# Side-chain swaps in a nanobody against HesB

A lone phenylalanine sat on a strand of the target site, in the company of leucines, arginines and glutamates. The target was the Fe-S cluster assembly protein HesB from a Pseudonocardiales bacterium, and the binder was a 126-residue nanobody. All structures and changes in binding were computed, not measured.

Target sequence: MLTVTEAAARAINSLVTKNQMPEGAGLRIAPQSHTTRSEGLGLSIAAHPADDDTVLETHDGAKVFLASNVVYDLHEQQLDVEPLGEEEVRFFVDRRPKD

Starting nanobody: DVQLVESGGGLVQAGGSLRLSCAASGFTFSKYAMYWGRQAPGKGREWVSGINSGGSKTAYASSVKGRFTISRDNAKNTLYLQMNNLKPEDTALYYCVKDLPPGIFVENFDGDAGYWGQGTQVTVSS

Backbone model:
């Protein structure tokens, strides 16, 4: 199962609020291309989930939508964020650290 | 209205170079991460490269890394893609892409998201 860091959850909530996105908006994770899943995952901000998306909600109320065809591939992965400057962030998916 | 107008495409021999430009209007260009995407004949849309709002962070698809360079000039509201060592598999319609909300840069852009321009054709002959 994908985990969402507290930093990523807060960044999603901040972006939704500051940009006046529709209720239920969140970060969507899907294949980069509809035909070439092996080339990686794409991230986007979506106003609502697609019909078949798995919806994750953090304890802070941030929403993450997983396209049905990537849910299994996101096992043991982590959604995280880093700041790029005053008002910009970078979201990324990486393998969750384990000992 | 958001407008993205790509230019600089053309026919070039393999190993050649082209420089694409995208003139942007209808939004505050400097607040948005920008992207190049492409669509080869009979294929889906593919993310190629991205650059954050200030130009300090870039990302590339593995197929173009080391050959293509994205840049931007925020004073001129223009996005660029320098394409070197072009290959026949680079043949595609190339699109300038605006991410919808400001304040986000992603390194793997979902091909169904964002606002896409009209495109400029790049054809690489062998």
């Amino acid at each position: 199962m994908l985990t969402v860091t507290e930093a990523a959850a807060r960044a999603i909530n901040s972006l939704v609020t500051k940009n006046q996105m529709p209720e239920g908006a969140g970060l969507r994770i899907a294949p980069q291309s509809h035909t070439t899943r092996s080339e990686g995952l794409g991230l986007s901000i979506a106003a609502h989930p697609a019909d078949d998306d798995t919806v994750l909600e953090t304890h802070d109320g941030a929403k993450v939508f997983l396209a049905s065809n990537v849910v299994y591939d996101l096992h043991e992965q982590q959604l995280d964020v880093e700041p790029l400057g005053e008002e910009e962030v970078r979201f990324f998916v990486d393998r969750r650290p384990k000992d | 209205d958001v407008q993205l107008v790509e230019s600089g495409g053309g026919l070039v021999q393999a190993g050649g170079s082209l420089r694409l430009s995208c003139a942007a209007s209808g939004f505050t260009f400097s607040k948005y991460a920008m992207y190049w995407g492409r669509q080869a004949p009979g294929k889906g849309r593919e993310w190629v490269s991205g650059i954050n709002s200030g130009g300090s962070k870039t990302a590339y698809a593995s197929s173009v890394k080391g050959r293509f360079t994205i840049s931007r000039d925020n004073a001129k509201n223009t996005l660029y893609l320098q394409m070197n060592n072009l290959k026949p598999e680079d043949t595609a319609l190339y699109y300038c892409v605006k991410d919808l909300p400001p304040g986000i840069f992603v390194e793997n852009f979902d091909g169904d998201a964002g606002y896409w321009g009209q495109g400029t054709q790049v054809t690489v002959s062998s």

Numbering ran sequentially along each chain, without an antibody scheme. The starting nanobody, which had no reliable pose on the target, served as the first working design.

## Asparagine 52 to tyrosine, isoleucine 104 to histidine, phenylalanine 105 to leucine

With these swaps, one in CDR2 and two in CDR3, affinity was predicted to decrease. Neither this candidate nor its parent could be placed with confidence, so contacts offered no explanation. The swaps were dropped.

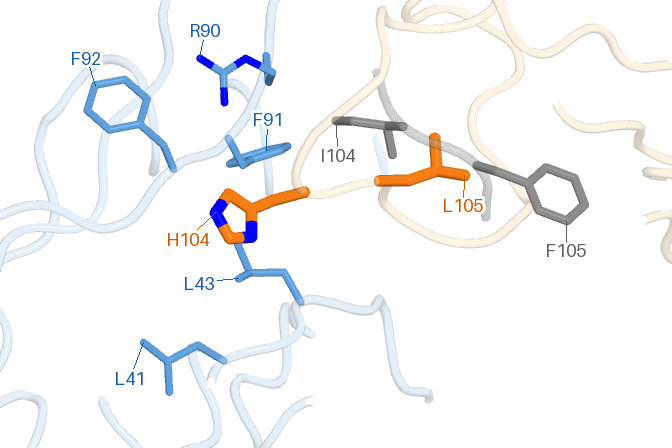
Isoleucine 104 to histidine and phenylalanine 105 to leucine, with the old binder laid onto the new pose, old side chains gray, new ones orange, and target Leu43, Arg90 and Phe91 blue. Throughout, dashed lines are the polar contacts of just the one model drawn; the description keeps to bonds found in a majority of the models.

## Lysine 57 to tyrosine, leucine 100 to asparagine

The binder bearing this pair far outperformed the working design in the prediction and took its place. A defined pose emerged. In CDR2, Tyr57 lay against target Leu84 and Arg90 and hydrogen-bonded to the arginine. In CDR3, Asn100 met target Ser44 and bonded to the backbone of Ile45.

Tyrosine plausibly suited an arginine neighbour better than a positive lysine did, while asparagine offered a polar group that leucine lacked. Neither swap could be credited alone.

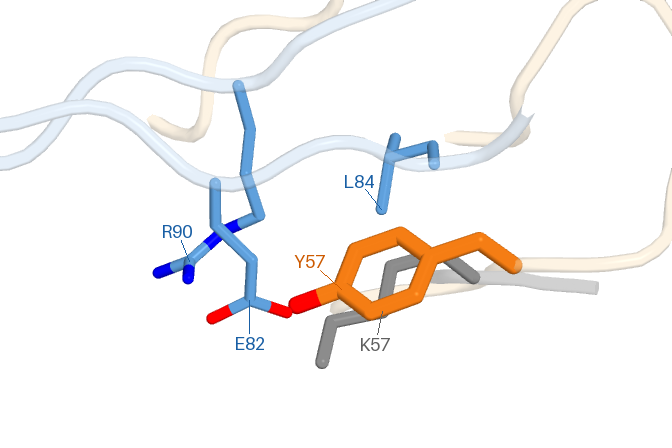
Lysine 57 to tyrosine, with target Glu82, Leu84 and Arg90.

## Asparagine 52 to serine, proline 101 to valine, isoleucine 104 to leucine, phenylalanine 109 to proline

This set seemed to diminish predicted affinity sharply and was discarded. The binder's Asn52 had hydrogen-bonded to target Glu88, which the shorter serine hardly reached. Leu104 kept target Leu15 and Phe91 but lost Ile45. Val101 and Pro109, also in CDR3, changed little locally. Hydrogen bonds to target Arg90 and Asn19 disappeared too, suggesting a general loosening.

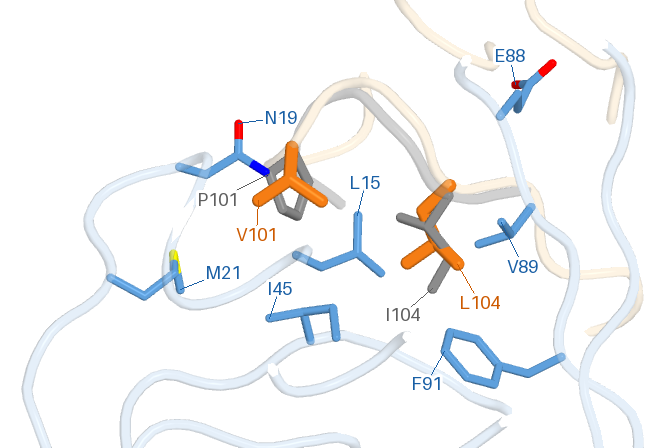
Isoleucine 104 to leucine and proline 101 to valine, with target Leu15, Asn19, Ile45 and Phe91.

## Proline 101 to valine, isoleucine 104 to phenylalanine

The computed verdict on this pair was a loss, and the working design stood. Both side chains touched more of the target, Val101 adding Met21 and Phe104 adding Ser44. Elsewhere, the binder's backbone lost hydrogen bonds to target Ser33 and Asn19, and its Asn100 left target Ser44. Those losses may have outweighed the extra packing.

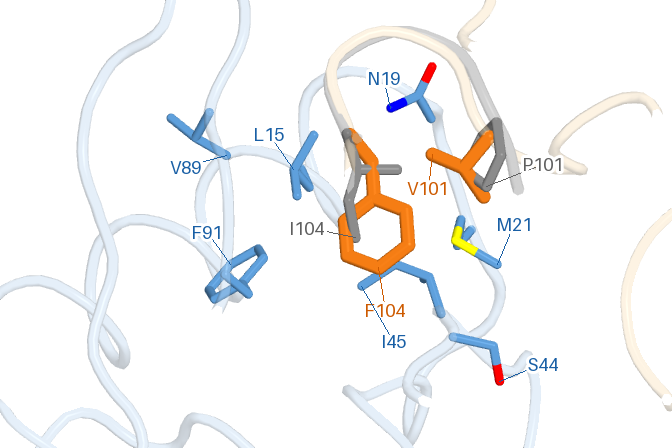
Isoleucine 104 to phenylalanine and proline 101 to valine, with target Met21, Ser44, Ile45 and Phe91.

## Tyrosine 57 to arginine, proline 101 to valine, valine 106 to threonine, asparagine 108 to arginine

This candidate was expected to stick about as well as the working design and was not adopted. Arg57 formed a salt bridge with target Glu82, but put a positive charge beside target Arg90, where tyrosine had made a hydrogen bond. In CDR3, Thr106 stayed against target Leu43 and added a bond to its backbone. Arg108 exchanged contacts with target Gln32 and Leu41 for a backbone bond to Leu43, while Val101 kept proline's partners. Gains and costs apparently cancelled.

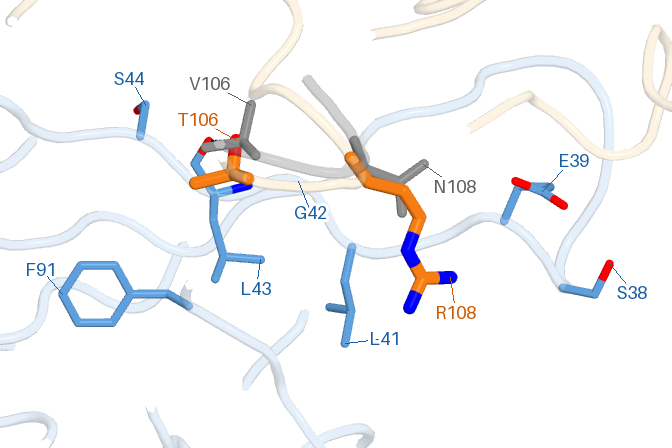
Asparagine 108 to arginine and valine 106 to threonine, with target Leu41, Gly42 and Leu43.

## Proline 102 to glutamine, glycine 103 to serine, asparagine 108 to lysine, alanine 113 to leucine

With these CDR3 swaps, predicted affinity fell steeply, and none was kept. The pose became uncertain. Previously, Pro102, Gly103 and Asn108 had hydrogen-bonded to target Asn19, Val89 and Leu41, respectively, while Ala113 had no steady partner. Replacing a proline and its neighbouring glycine may have upset the loop's shape, though no culprit was isolated.

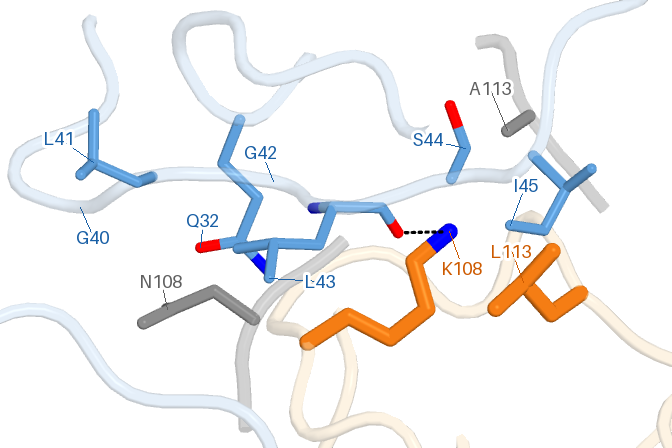
Asparagine 108 to lysine and alanine 113 to leucine, with target Gln32, Leu41 and Leu43.

## Proline 101 to valine, proline 102 to alanine, glutamate 107 to aspartate, glycine 111 to proline

The modelled binder bearing these CDR3 swaps outperformed the working design, and all four were carried forward. Val101 added target Met21 to its contacts with Asn19 and Ile45. Ala102 preserved the backbone bond to target Asn19, which each earlier Val101 candidate had lost. Asp107 retained the salt bridge to target Arg90, and Pro111 only grazed target Gln32.

New bonds joined the binder's backbone to target Phe91 and Gln32, although a few other contacts lapsed. Alanine may have given the loop enough freedom to accommodate valine next door.

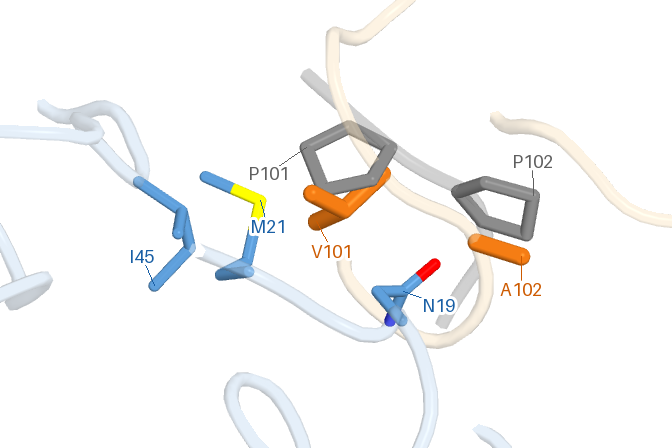
Proline 101 to valine and proline 102 to alanine, with target Asn19, Met21 and Ile45.

## Valine 101 to isoleucine, glycine 103 to glutamine, isoleucine 104 to leucine, phenylalanine 109 to tyrosine

These swaps appeared to cut computed affinity greatly and were set aside. Ile101 and Tyr109 kept their predecessors' contacts. Gln103 added packing against target Glu87 and Glu88, while Leu104 again lost target Ile45. The cost could have come from leucine's different branching, or from a side chain where the backbone preferred glycine.

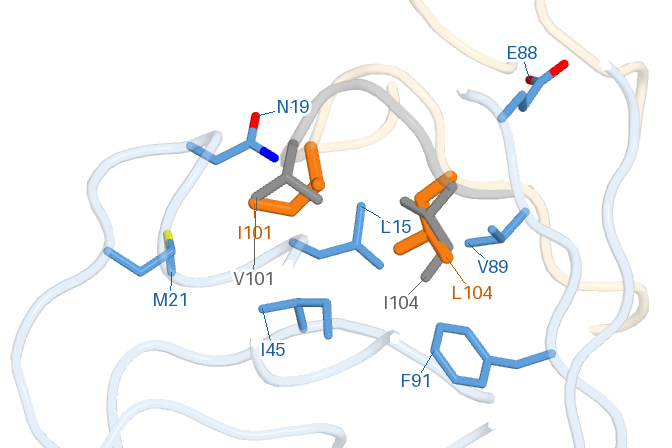
Isoleucine 104 to leucine and valine 101 to isoleucine, with target Leu15, Met21, Ile45 and Phe91.

## Asparagine 100 to isoleucine, valine 101 to serine, aspartate 107 to leucine

The predicted verdict was a large loss, leaving the working design unchanged. No dependable pose remained. Isoleucine could not supply asparagine's side-chain bond to target Ile45, serine offered less nonpolar surface to target Met21, and leucine had no charge to pair with target Arg90. Any of these could have contributed.

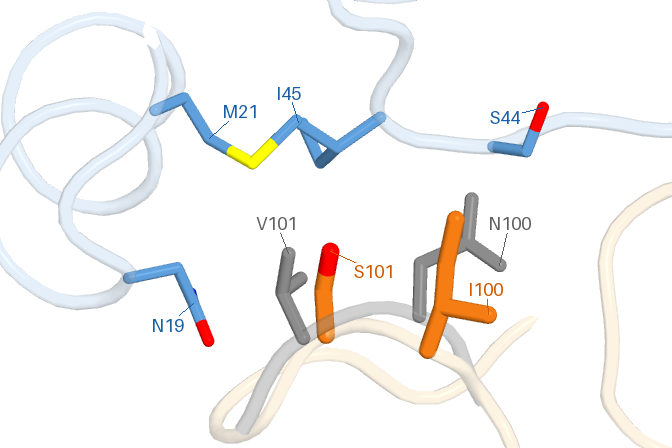
Valine 101 to serine and asparagine 100 to isoleucine, with target Asn19, Met21, Ser44 and Ile45.

## Isoleucine 104 to phenylalanine, phenylalanine 109 to proline, aspartate 112 to asparagine

This candidate was predicted to stick better than the working design and replaced it. Phe104 held target Leu15, Ile45 and Phe91 and extended to Ser44, while the binder's Val106 gained contact with target Phe91. Pro109 gave up target Ser44 but kept the backbone bond to Gln32. Asn112, like the aspartate before it, merely brushed target His34.

The larger ring at 104 plausibly filled the hydrophobic patch better. However, both Phe104 and Pro109 had appeared in losing candidates, so their value probably depended on the surrounding loop.

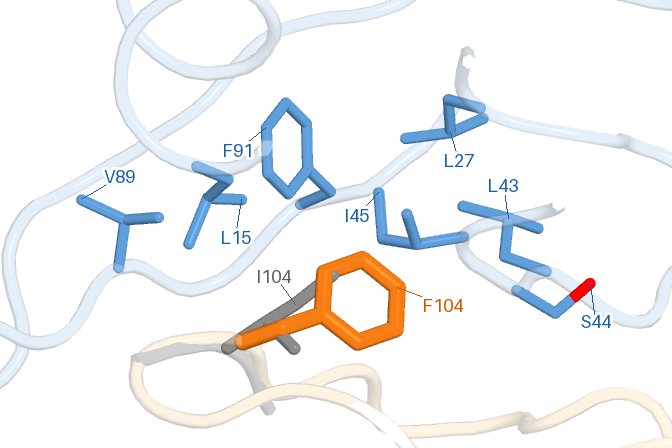
Isoleucine 104 to phenylalanine, with target Leu15, Ser44, Ile45 and Phe91.

## Valine 101 to serine, alanine 102 to isoleucine, glycine 103 to aspartate, phenylalanine 104 to leucine

With this stretch replaced, affinity was expected to drop greatly, and the candidate was discarded. Ser101 lost most of valine's packing, and Leu104 let go of target Ser44 and Ile45. Ile102 kept its backbone bond. Asp103 gained a salt bridge to target Lys18 but sat near the like-charged Glu87. The new ion pair apparently could not offset the thinner hydrophobic contact and other costs.

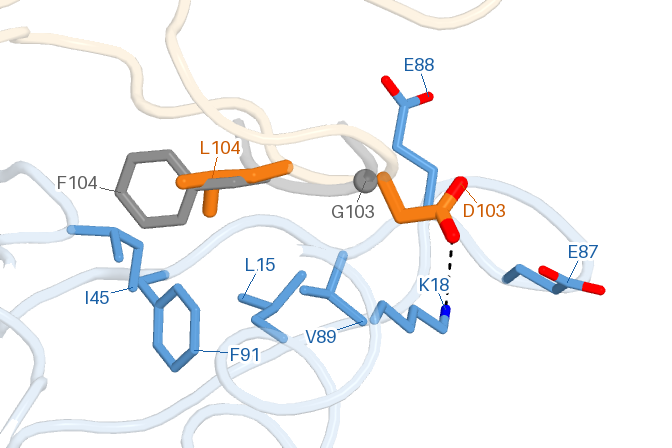
Phenylalanine 104 to leucine and glycine 103 to aspartate, with target Lys18, Ile45, Glu87 and Phe91.

## Aspartate 107 to valine, asparagine 112 to aspartate

The binder bearing this pair fell far short of the working design in the prediction and was dropped. Val107 lost the salt bridge to target Arg90, and the binder's Tyr57 lost its hydrogen bond to the same arginine. Asp112 gained a bond to target His34. Since earlier working designs had carried Asp112, removing the acid at 107 was the likelier cause.

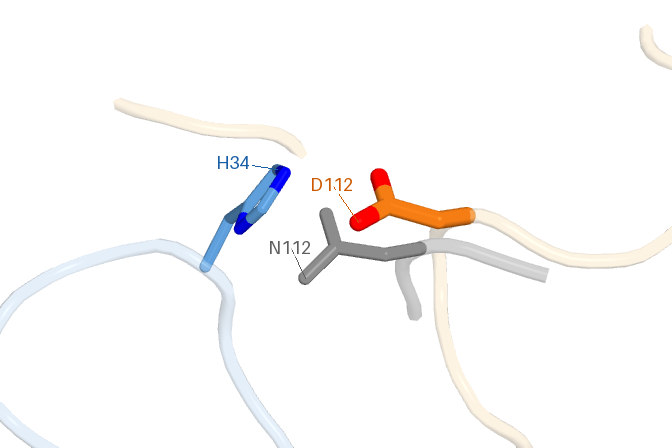
Asparagine 112 to aspartate, with target His34.

## Alanine 33 to lysine, phenylalanine 105 to valine

These swaps seemed to weaken modelled affinity severely, and neither was retained. In CDR1, Ala33 had skimmed target Glu88, but lysine found no stable partner. Val105 still touched target Leu84 and Arg90 and kept its backbone bonds to Val89 and Phe91. The binder's Asn100 lost its bond to target Ile45, yet the contacts did not fully explain so large a loss.

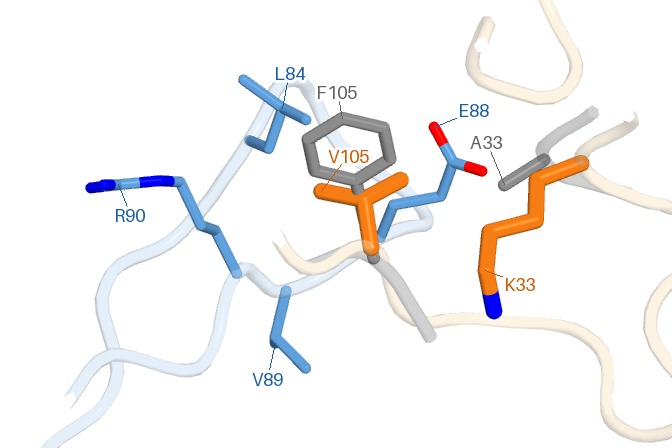
Phenylalanine 105 to valine and alanine 33 to lysine, with target Leu84, Glu88 and Arg90.

## Phenylalanine 104 to glutamine, phenylalanine 105 to tryptophan, valine 106 to tryptophan, proline 109 to leucine

The computed verdict was a heavy loss, and the working design stayed. Gln104 retained only target Leu15. Trp106 spread across target Leu27, Leu43, Ser44, Ile45 and Phe91, but the pose shifted. Trp105, Leu109 and Tyr57 lacked the former hydrogen bonds to target Phe91, Gln32 and Arg90, respectively. Two bulky rings beside a newly polar residue may have pushed the loop out of alignment.

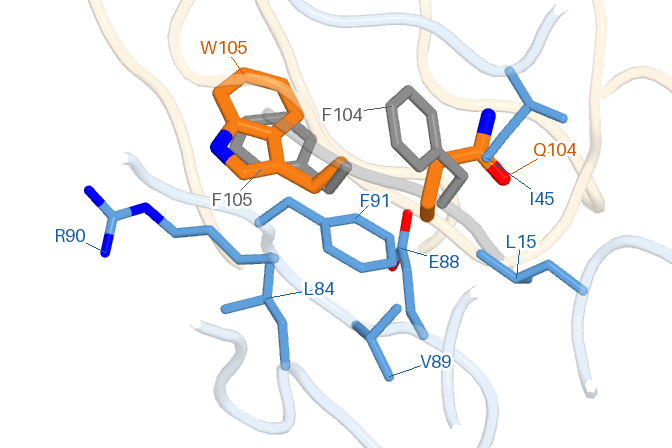
Phenylalanine 104 to glutamine and phenylalanine 105 to tryptophan, with target Leu15, Leu84, Arg90 and Phe91.

## Serine 53 to threonine, tyrosine 57 to histidine, phenylalanine 105 to leucine

This candidate was predicted to stick less well than the working design and was not kept. In CDR2, Thr53 preserved serine's bonds to target Glu88 and added packing. Leu105 kept phenylalanine's partners. His57 still lay against target Leu84 and Arg90 but made no hydrogen bond, perhaps because it lacked the reach of tyrosine's hydroxyl. That was the most visible cost, though the smaller side chain at 105 may also have mattered.

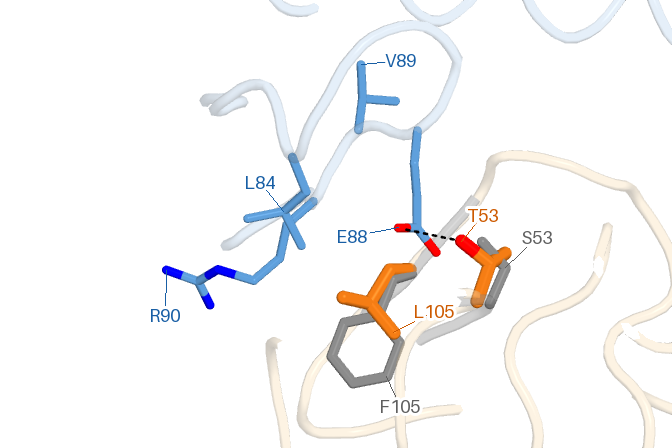
Phenylalanine 105 to leucine and serine 53 to threonine, with target Leu84, Glu88 and Arg90.

## Glycine 103 to tyrosine, aspartate 107 to serine, proline 109 to serine

With these swaps, computed affinity decreased greatly, and all were dropped. Ser107 reduced the salt bridge with target Arg90 to a hydrogen bond, and Ser109 lost the backbone bond to target Gln32. Tyr103 kept its bond to target Val89 and leaned on Glu87. The result fitted a need for charge at 107, glycine at 103, or both.

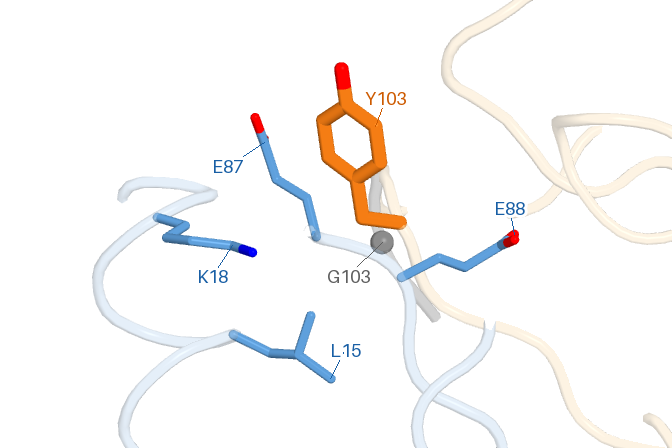
Glycine 103 to tyrosine, with target Leu15, Lys18, Glu87 and Glu88.

## Serine 53 to isoleucine, valine 106 to glycine, aspartate 110 to glutamate

This set appeared to diminish predicted affinity sharply and was discarded. Ile53 lost the hydroxyl bond to target Glu88, and Gly106 had no side chain to rest on target Leu43 and Phe91. In CDR3, Glu110 kept the salt bridge to target Arg28 but lost contact with Gly42 and the backbone bond to Leu43. Bonds to target Ile45 and Phe91 also went, suggesting that the loop had loosened.

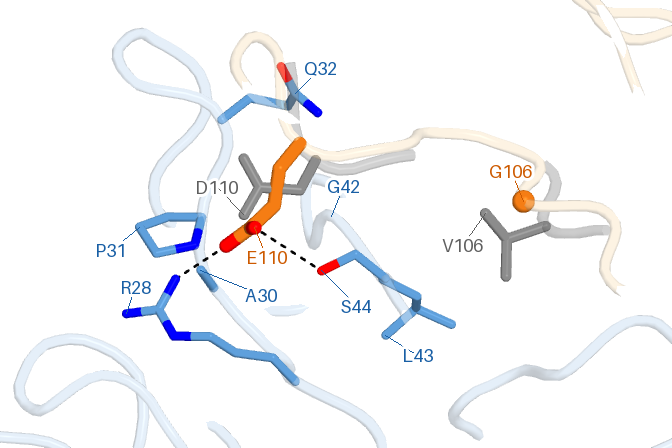
Aspartate 110 to glutamate and valine 106 to glycine, with target Arg28, Gly42 and Leu43.

## The resulting design and what the target favored

The best design overall was predicted to bind far better than the start, with a confident interface. It combined Tyr57 and Asn100; Val101, Ala102, Asp107 and Pro111; and Phe104, Pro109 and Asn112.

Final sequence: DVQLVESGGGLVQAGGSLRLSCAASGFTFSKYAMYWGRQAPGKGREWVSGINSGGSYTAYASSVKGRFTISRDNAKNTLYLQMNNLKPEDTALYYCVKDNVAGFFVDNPDPNAGYWGQGTQVTVSS

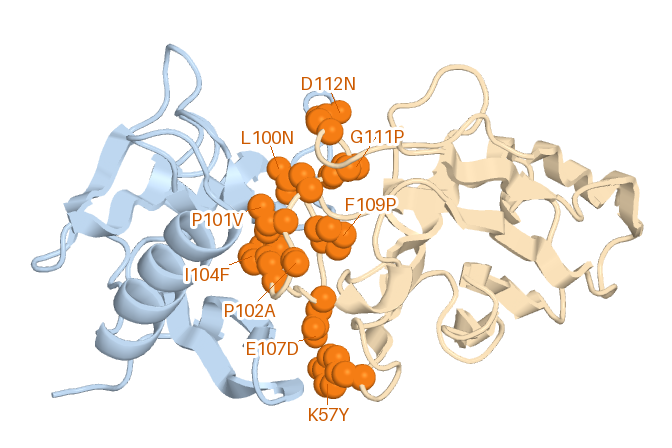
The final complex, with the target pale blue, the binder pale orange and side chains that differ from the start as orange spheres.

Because swaps came in groups, preferences at single positions remained inferences. The predictions favored a CDR3 that paired its backbone with the target's strands: binder positions 103 and 105 with target Val89, 105 also with Phe91, and 108 and 110 with Leu43. Along that loop they favored nonpolar side chains of fitting size, with Val101 by target Met21 and Ile45, Phe104 among Leu15, Ile45 and Phe91, Phe105 over Leu84 and Arg90, and Val106 against Leu43.

Around this core, they favored aspartates at binder positions 107 and 110, facing target Arg90 and Arg28. Hydrogen bonds came from the binder's Tyr57 to target Arg90, its Asn52 and Ser53 to target Glu88, and its Asn100 to the backbone of target Ile45.

The predictions went against every candidate that replaced the binder's Gly103 or Phe105, put leucine or a polar residue at 104, placed glycine or tryptophan at 106, or removed the acid at 107, even when new contacts appeared elsewhere.